# Reshaping a nanobody against a Sel1 repeat protein

The target was a Sel1 repeat family protein from the bacterium Endozoicomonas, possibly just one domain of it. The site was a mostly helical surface with a few loop residues.

Target sequence: MSLNKKCQGGILAITLLFSLSGWAADFTSLLKQAKSGDEQAMLEAGSLLITGKAKPDSAKQTLSLLEPLVAKGNVQAELMLGKAYRDGLGGVAKDTGKGFELIELAAGRQGKNAEAQYELGKSYYKGVGTDTNLIAAYMWTSLSLDDSEGDFIPAARKQKQALSEMLNSAQRSKANELVSQIKTVYLK

Starting nanobody: QVQLVESGGGLVQAGDSLRLSCAASGRISDVRRMGWFRQAPGKERERVASIYLRLGTLDYADSVKGRFTISRDNAKRTLYLQMNTLKPEDTAVYYCAAFEDPFGIYWGQGTQVTVSS

All structures and outcomes here were computed by comparing modelled interfaces, and none was measured. Numbering runs sequentially along each chain, without an antibody scheme. Swaps were always in the 117-residue nanobody, and each mutant was built from and compared with the incumbent, the best design so far.

## CDR2 and the neighboring loops

The model could not place the starting nanobody reliably, so its residues had no known contacts. The first mutant changed arginine 33 to threonine in CDR1, with arginine 54 to leucine and leucine 55 to arginine in CDR2. It was less likely to bind, by the model, and remained unplaced.

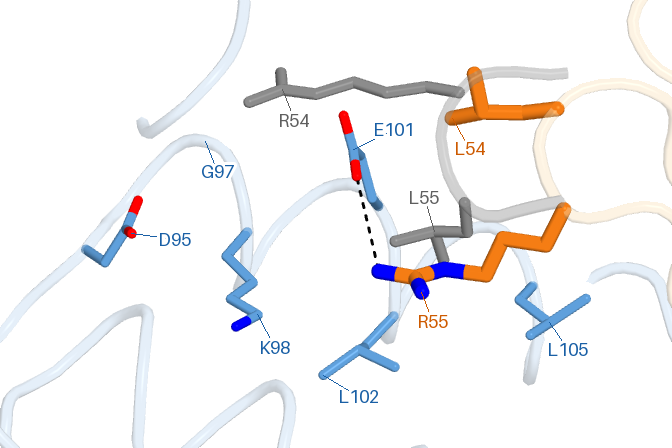
The swaps at 54 and 55 near target Lys98, Glu101 and Leu105, with old side chains gray, new ones orange and target residues blue. Dashes in these pictures mark polar contacts in a single prediction; a bond that most other predictions lack is treated as absent in the text.

In CDR3 came phenylalanine 99 to valine and proline 102 to glutamine. The pair was computed to be unfavorable, with no dependable structure to say why.

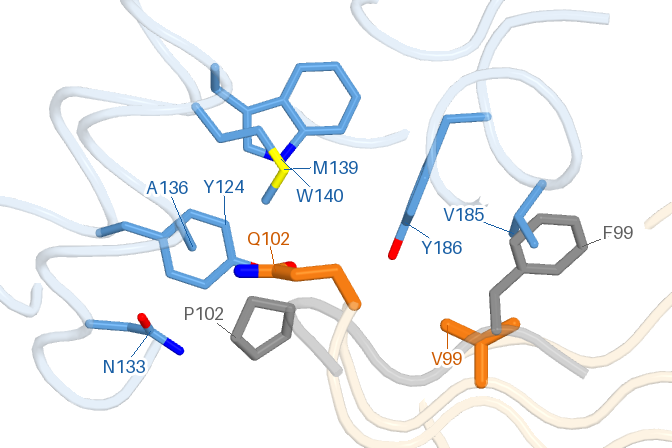
Phenylalanine 99 to valine and proline 102 to glutamine, with target Trp140, Val185 and Tyr186.

Leucine 55 to asparagine, alone, put an amide in place of a hydrocarbon. The model judged binding less likely and still found no convincing arrangement.

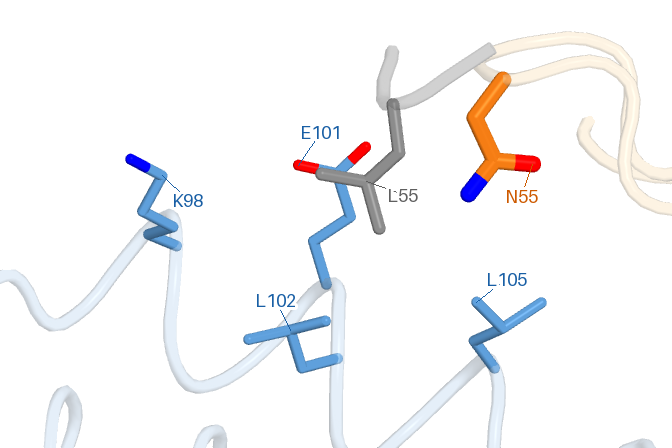
Leucine 55 to asparagine, with target Glu101, Leu102 and Leu105.

Next were arginine 33 to alanine, leucine 55 to tryptophan and leucine 58 to glutamate. These were computed to be unfavorable, again without interpretable contacts.

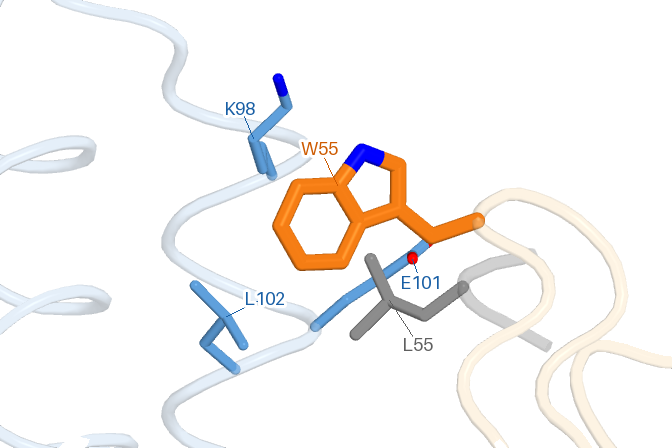
Leucine 55 to tryptophan, with target Lys98, Glu101 and Leu102.

Arginine 54 to histidine and threonine 57 to glutamate shifted CDR2 toward negative charge. Binding became less likely, by the model, and the placement stayed uncertain.

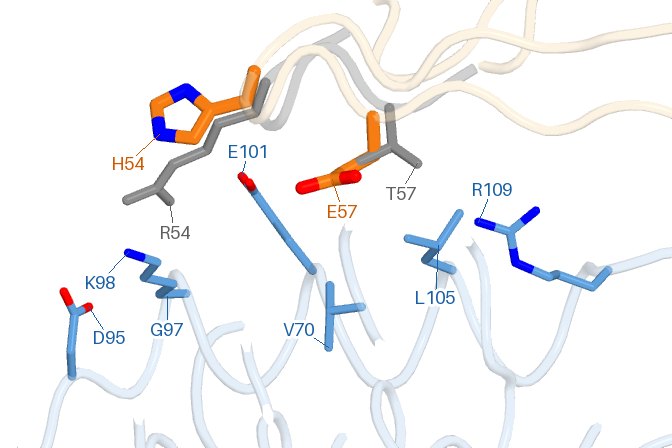
Arginine 54 to histidine and threonine 57 to glutamate, with target Glu101, Leu105 and Arg109.

Threonine 57 to alanine trimmed a branched, polar side chain to a methyl group. This was computed to be strongly favorable, giving a new incumbent with a well-defined position on the target. Ala57 rested against the target's Leu105. The small side chain probably let CDR2 lie close to that helix.

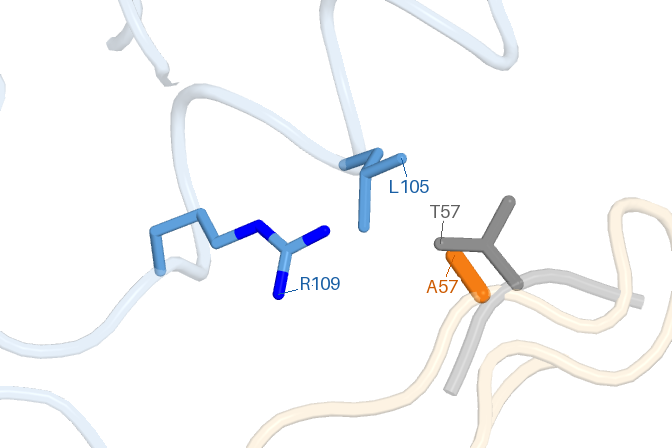
Threonine 57 to alanine, with target Leu105 and Arg109.

## Around the target's Glu101 and Leu105

The next mutant combined arginine 33 to lysine, leucine 55 to alanine and aspartate 59 to tyrosine. On the target, the arginine had touched Tyr186, the leucine had covered Glu101, Leu102 and Leu105, and the aspartate had bonded to Arg109 and the Gln110 backbone. The computed effect was about neutral, and the incumbent stayed. Tyr59 gave up those polar bonds, but Ala55 reached the target's Lys98 and Arg54 found a salt bridge to its Asp95. Gains and losses may have cancelled.

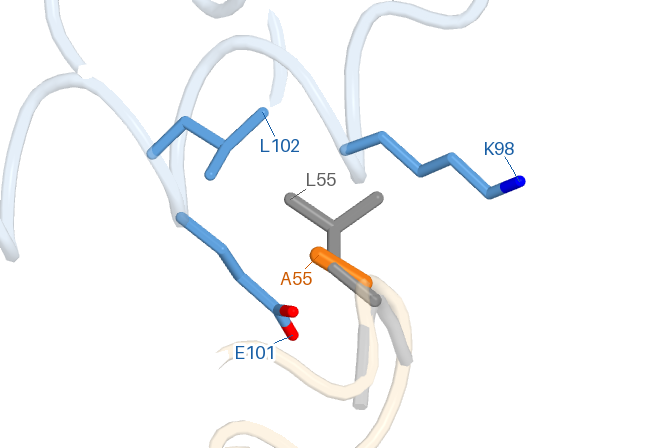
Leucine 55 to alanine, with target Lys98, Glu101 and Leu102, the old binder overlaid on the new pose.

Tyrosine 52 to phenylalanine and phenylalanine 103 to histidine altered two rings, the first lying on the target's Leu105, the second on its Ile135 and Leu178. More likely to bind by the model, this mutant became the incumbent. Phe52 added contact with the target's Gly108, while His103 only grazed the surface. The nanobody's Phe99 and Ile105 newly met the target's Ile182 and Gln181, respectively. Losing the hydroxyl may have suited a nonpolar patch, though neither swap was tested alone.

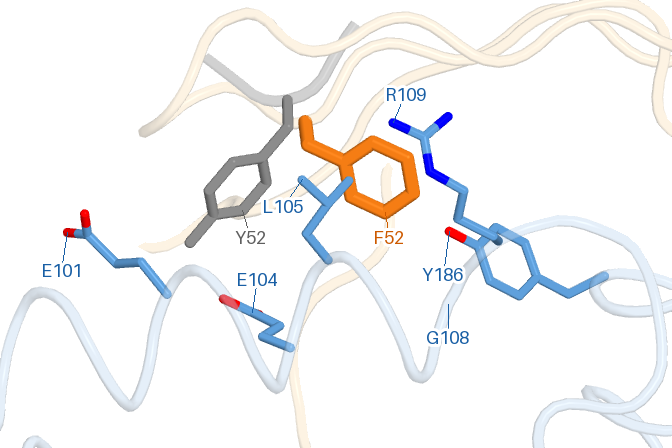
Tyrosine 52 to phenylalanine, with target Glu104, Leu105 and Gly108.

Then came arginine 54 to lysine, leucine 55 to phenylalanine and proline 102 to leucine. The arginine had formed a salt bridge with the target's Glu101, the leucine had lain alongside, and the proline had touched the target's Ile135. The set was computed to be strongly unfavorable. The salt bridge vanished, Leu102 of the nanobody made only glancing contact, and its Asp101 lost a hydrogen bond to the target's Trp140. Both loops apparently fitted less well.

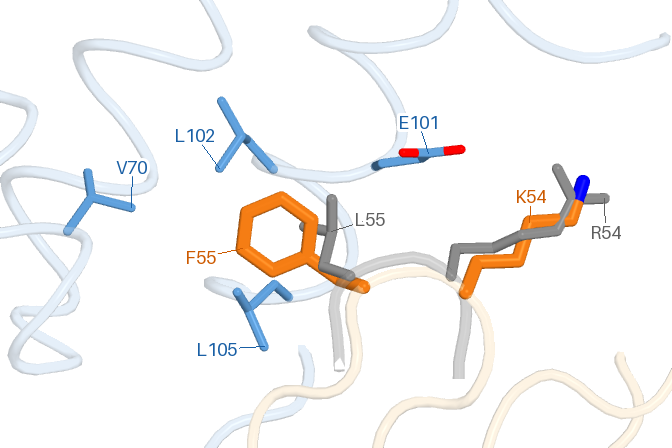
Arginine 54 to lysine and leucine 55 to phenylalanine, with target Glu101, Leu102 and Leu105.

Phenylalanine 52 to isoleucine, leucine 55 to asparagine and proline 102 to serine replaced residues touching the target's Leu105 and Gly108, its Glu101 helix, and its Ile135, respectively. The model found binding less likely. Asn55 hydrogen-bonded to the target's Glu101 but left both nearby leucines, and Ile52 missed the target's Gly108. The new bond perhaps could not repay the lost packing.

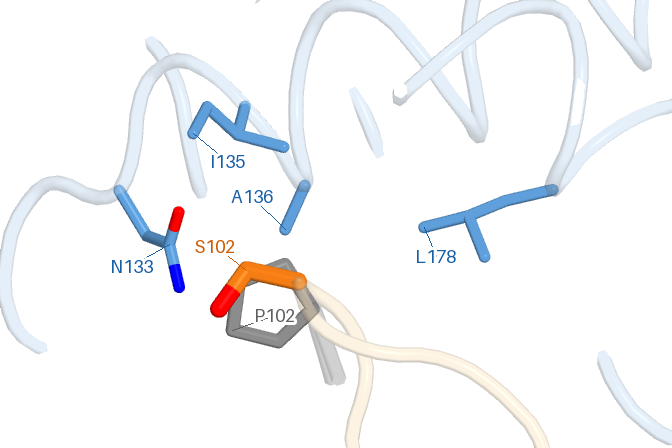
Proline 102 to serine, with target Asn133, Ile135 and Ala136.

## CDR3 and the loops beside it

Isoleucine 105 to lysine changed a residue that leaned on the target's Gln181 and hydrogen-bonded to it through the backbone. This single swap was computed to be highly unfavorable, and the model could no longer place the nanobody. A charge probably sat poorly beside the target's nonpolar Ile182 and Val185.

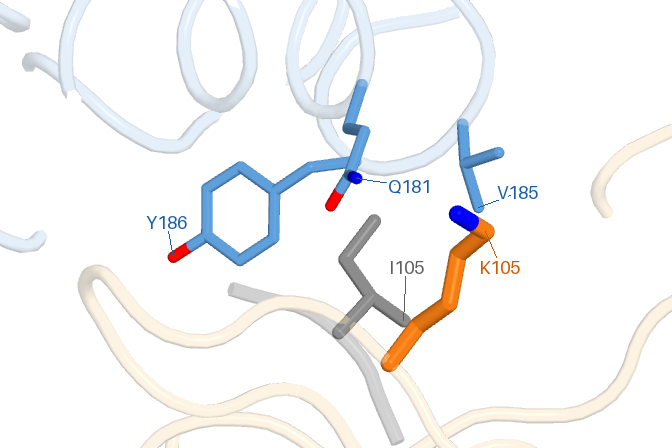
Isoleucine 105 to lysine, with target Gln181, Val185 and Tyr186.

Arginine 33 to tyrosine, arginine 54 to glutamine and alanine 57 to arginine came together. On the target, the old residues had engaged Tyr186 and the Glu104 backbone, Glu101, and Leu105, respectively. Binding was far less likely, by the model, with no reliable complex. Crowding at 57 was a plausible but unisolated cause.

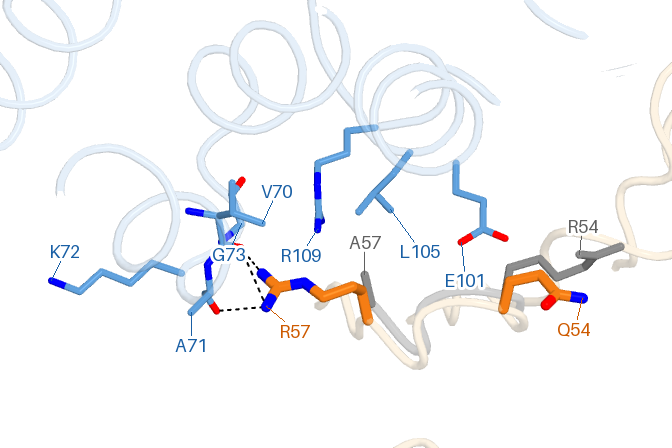
Arginine 54 to glutamine and alanine 57 to arginine, with target Glu101, Leu105 and Arg109.

Another mutant made leucine 55 to valine, alanine 57 to leucine and aspartate 101 to phenylalanine. The first two had shared the target's Leu105; the aspartate had hydrogen-bonded to its Tyr124 and Trp140, despite the like charge of its Glu104 nearby. The computed result was strongly unfavorable, and the placement dissolved. Bulk at 57 or the missing hydrogen bonds could have been responsible.

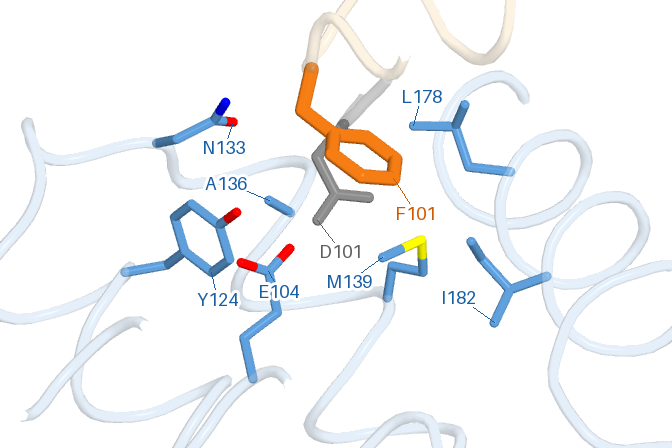
Aspartate 101 to phenylalanine, with target Glu104, Tyr124 and Met139.

Leucine 53 to valine, arginine 54 to alanine and glycine 104 to arginine followed. The leucine had no steady partner, the arginine paired with the target's Glu101, and the glycine brushed its Leu178 and Gln181. Computed to be favorable, all three were kept. Ala54 still touched the glutamate, so the salt bridge was evidently dispensable. Val53 and Arg104 made no lasting contact, but the framework's Arg47 gained a hydrogen bond to the target's Gln110, suggesting an indirect benefit.

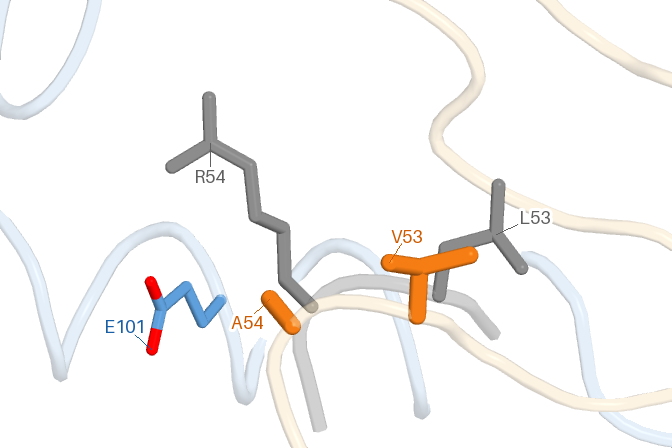
Leucine 53 to valine and arginine 54 to alanine, with target Glu101.

Next came methionine 34 to isoleucine, phenylalanine 99 to valine and proline 102 to aspartate. The methionine had no steady contact, the phenylalanine lay on the target's Val185 and Tyr186, and the proline on its Ala136 and Trp140. This mutant was more likely to bind, by the model, and took over. The new side chains hardly touched the target, but His103 gained contact with the target's Tyr124. CDR3 may have resettled; the swapped residues' own contacts did not explain the gain.

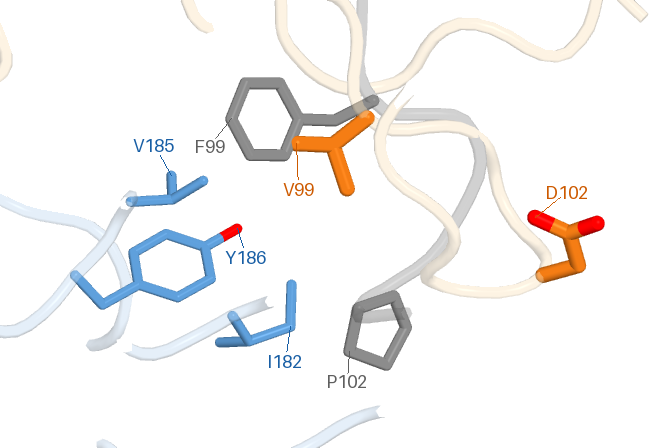
Phenylalanine 99 to valine and proline 102 to aspartate, with target Ile182, Val185 and Tyr186, the old binder overlaid on the new pose.

## CDR1 and the target's C-terminal helix

Arginine 32 to asparagine, phenylalanine 52 to arginine and isoleucine 105 to valine were combined. On the target, the arginine had paired with Glu104, the ring had spanned Glu101, Glu104 and Leu105, and the isoleucine had touched Gln181 and Ile182. The trio was computed to be very unfavorable. Asn32 lost its salt bridge, although Arg52 and Arg33 formed their own with that glutamate. Val105 kept its packing, so suspicion fell more on the other two swaps.

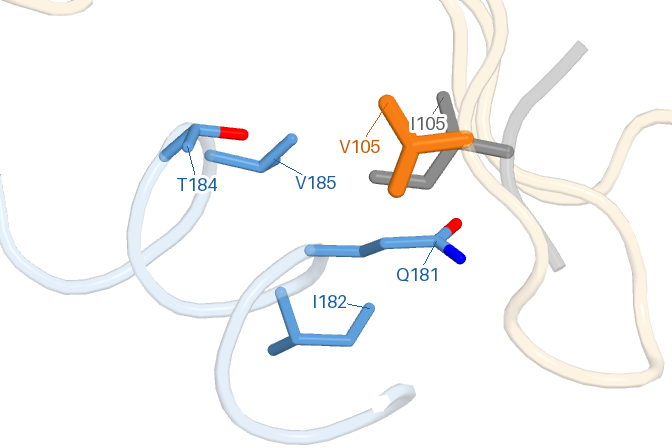
Isoleucine 105 to valine, with target Gln181, Ile182 and Val185.

Serine 29 to aspartate, arginine 33 to phenylalanine and glutamate 100 to aspartate came next. Only the arginine had steady contacts, with the target's Tyr186 and Glu104 backbone. The model rated binding more likely, making this the incumbent. Phe33 lay across the target's Val185 and Tyr186, and the framework gained backbone hydrogen bonds to its Gln110. The ring plausibly suited that nonpolar patch, though the aspartates, without steady contacts, might have helped indirectly.

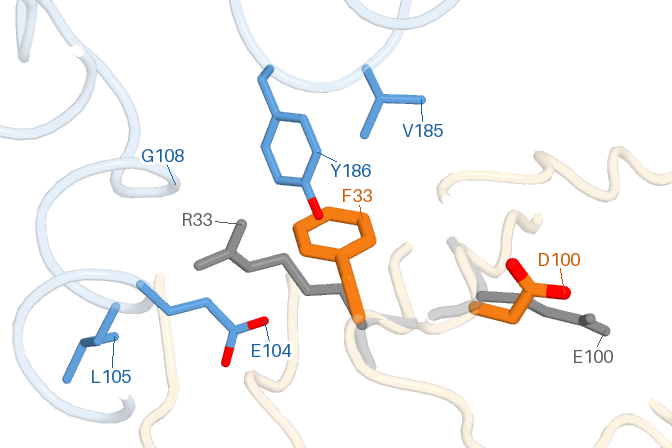
Arginine 33 to phenylalanine and glutamate 100 to aspartate, with target Glu104, Val185 and Tyr186.

Alanine 57 to asparagine and isoleucine 105 to alanine altered residues resting on the target's Leu105 and on its Gln181, Ile182 and Val185, respectively. The mutant was much less likely to bind, by the model. Ala105 held only the glutamine, while Asn57 kept its contact but neighboring Ala54 left the target's Glu101. Lost nonpolar packing and a displaced CDR2 may both have contributed.

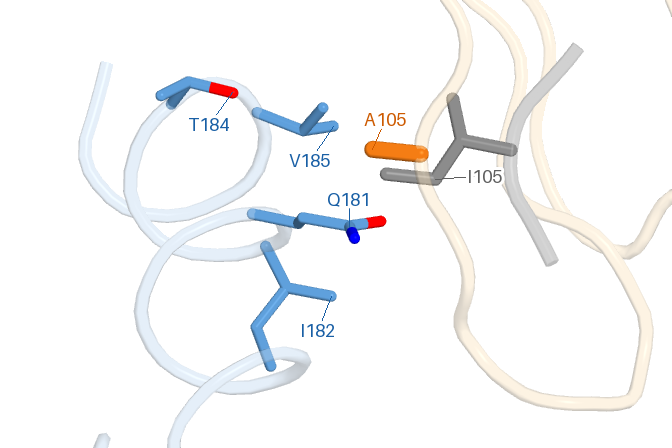
Isoleucine 105 to alanine, with target Gln181, Ile182 and Val185.

## The whole interface

The best design overall was the mutant that introduced Asp29, Phe33 and Asp100. It also carried Ile34, Phe52, Val53, Ala54, Ala57, Val99, Asp102, His103 and Arg104. By the model, it was far more likely to bind than the start, with a confidently predicted interface.

Final nanobody: QVQLVESGGGLVQAGDSLRLSCAASGRIDDVRFIGWFRQAPGKERERVASIFVALGALDYADSVKGRFTISRDNAKRTLYLQMNTLKPEDTAVYYCAAVDDDHRIYWGQGTQVTVSS

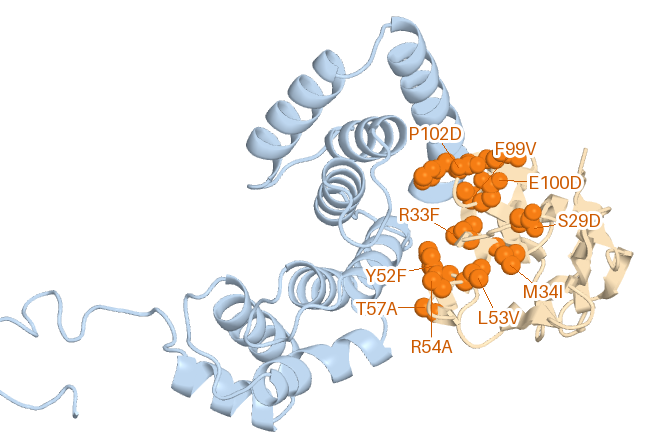
The final complex, target pale blue and nanobody pale orange, with side chains differing from the start as orange spheres.

The predictions favored two nonpolar patches. Around the target's Leu105, they preferred a tiny alanine at nanobody position 57, flanked by Phe52 and Leu55. Along the target's helix from Gln181 to Tyr186, they favored hydrophobic Ile105 and Phe33, supported by Phe37, Val99 and Trp107. The nanobody's His103 settled among the target's Tyr124, Met139 and Trp140, hydrogen-bonding to the tryptophan.

Polar contacts framed these patches: nanobody Arg32, Asp59 and Glu44 paired with target Glu104, Arg109 and Lys188, respectively, while nanobody Arg47, Leu58 and Ala61 hydrogen-bonded along the target's Gly108 to Gln110 stretch.

The predictions argued most directly against threonine at nanobody position 57 and lysine at 105. Mutants with other larger residues at 57, or without the ring at 52, also fared poorly, though always alongside other swaps. Extra salt bridges did not appear to make up for lost nonpolar fit.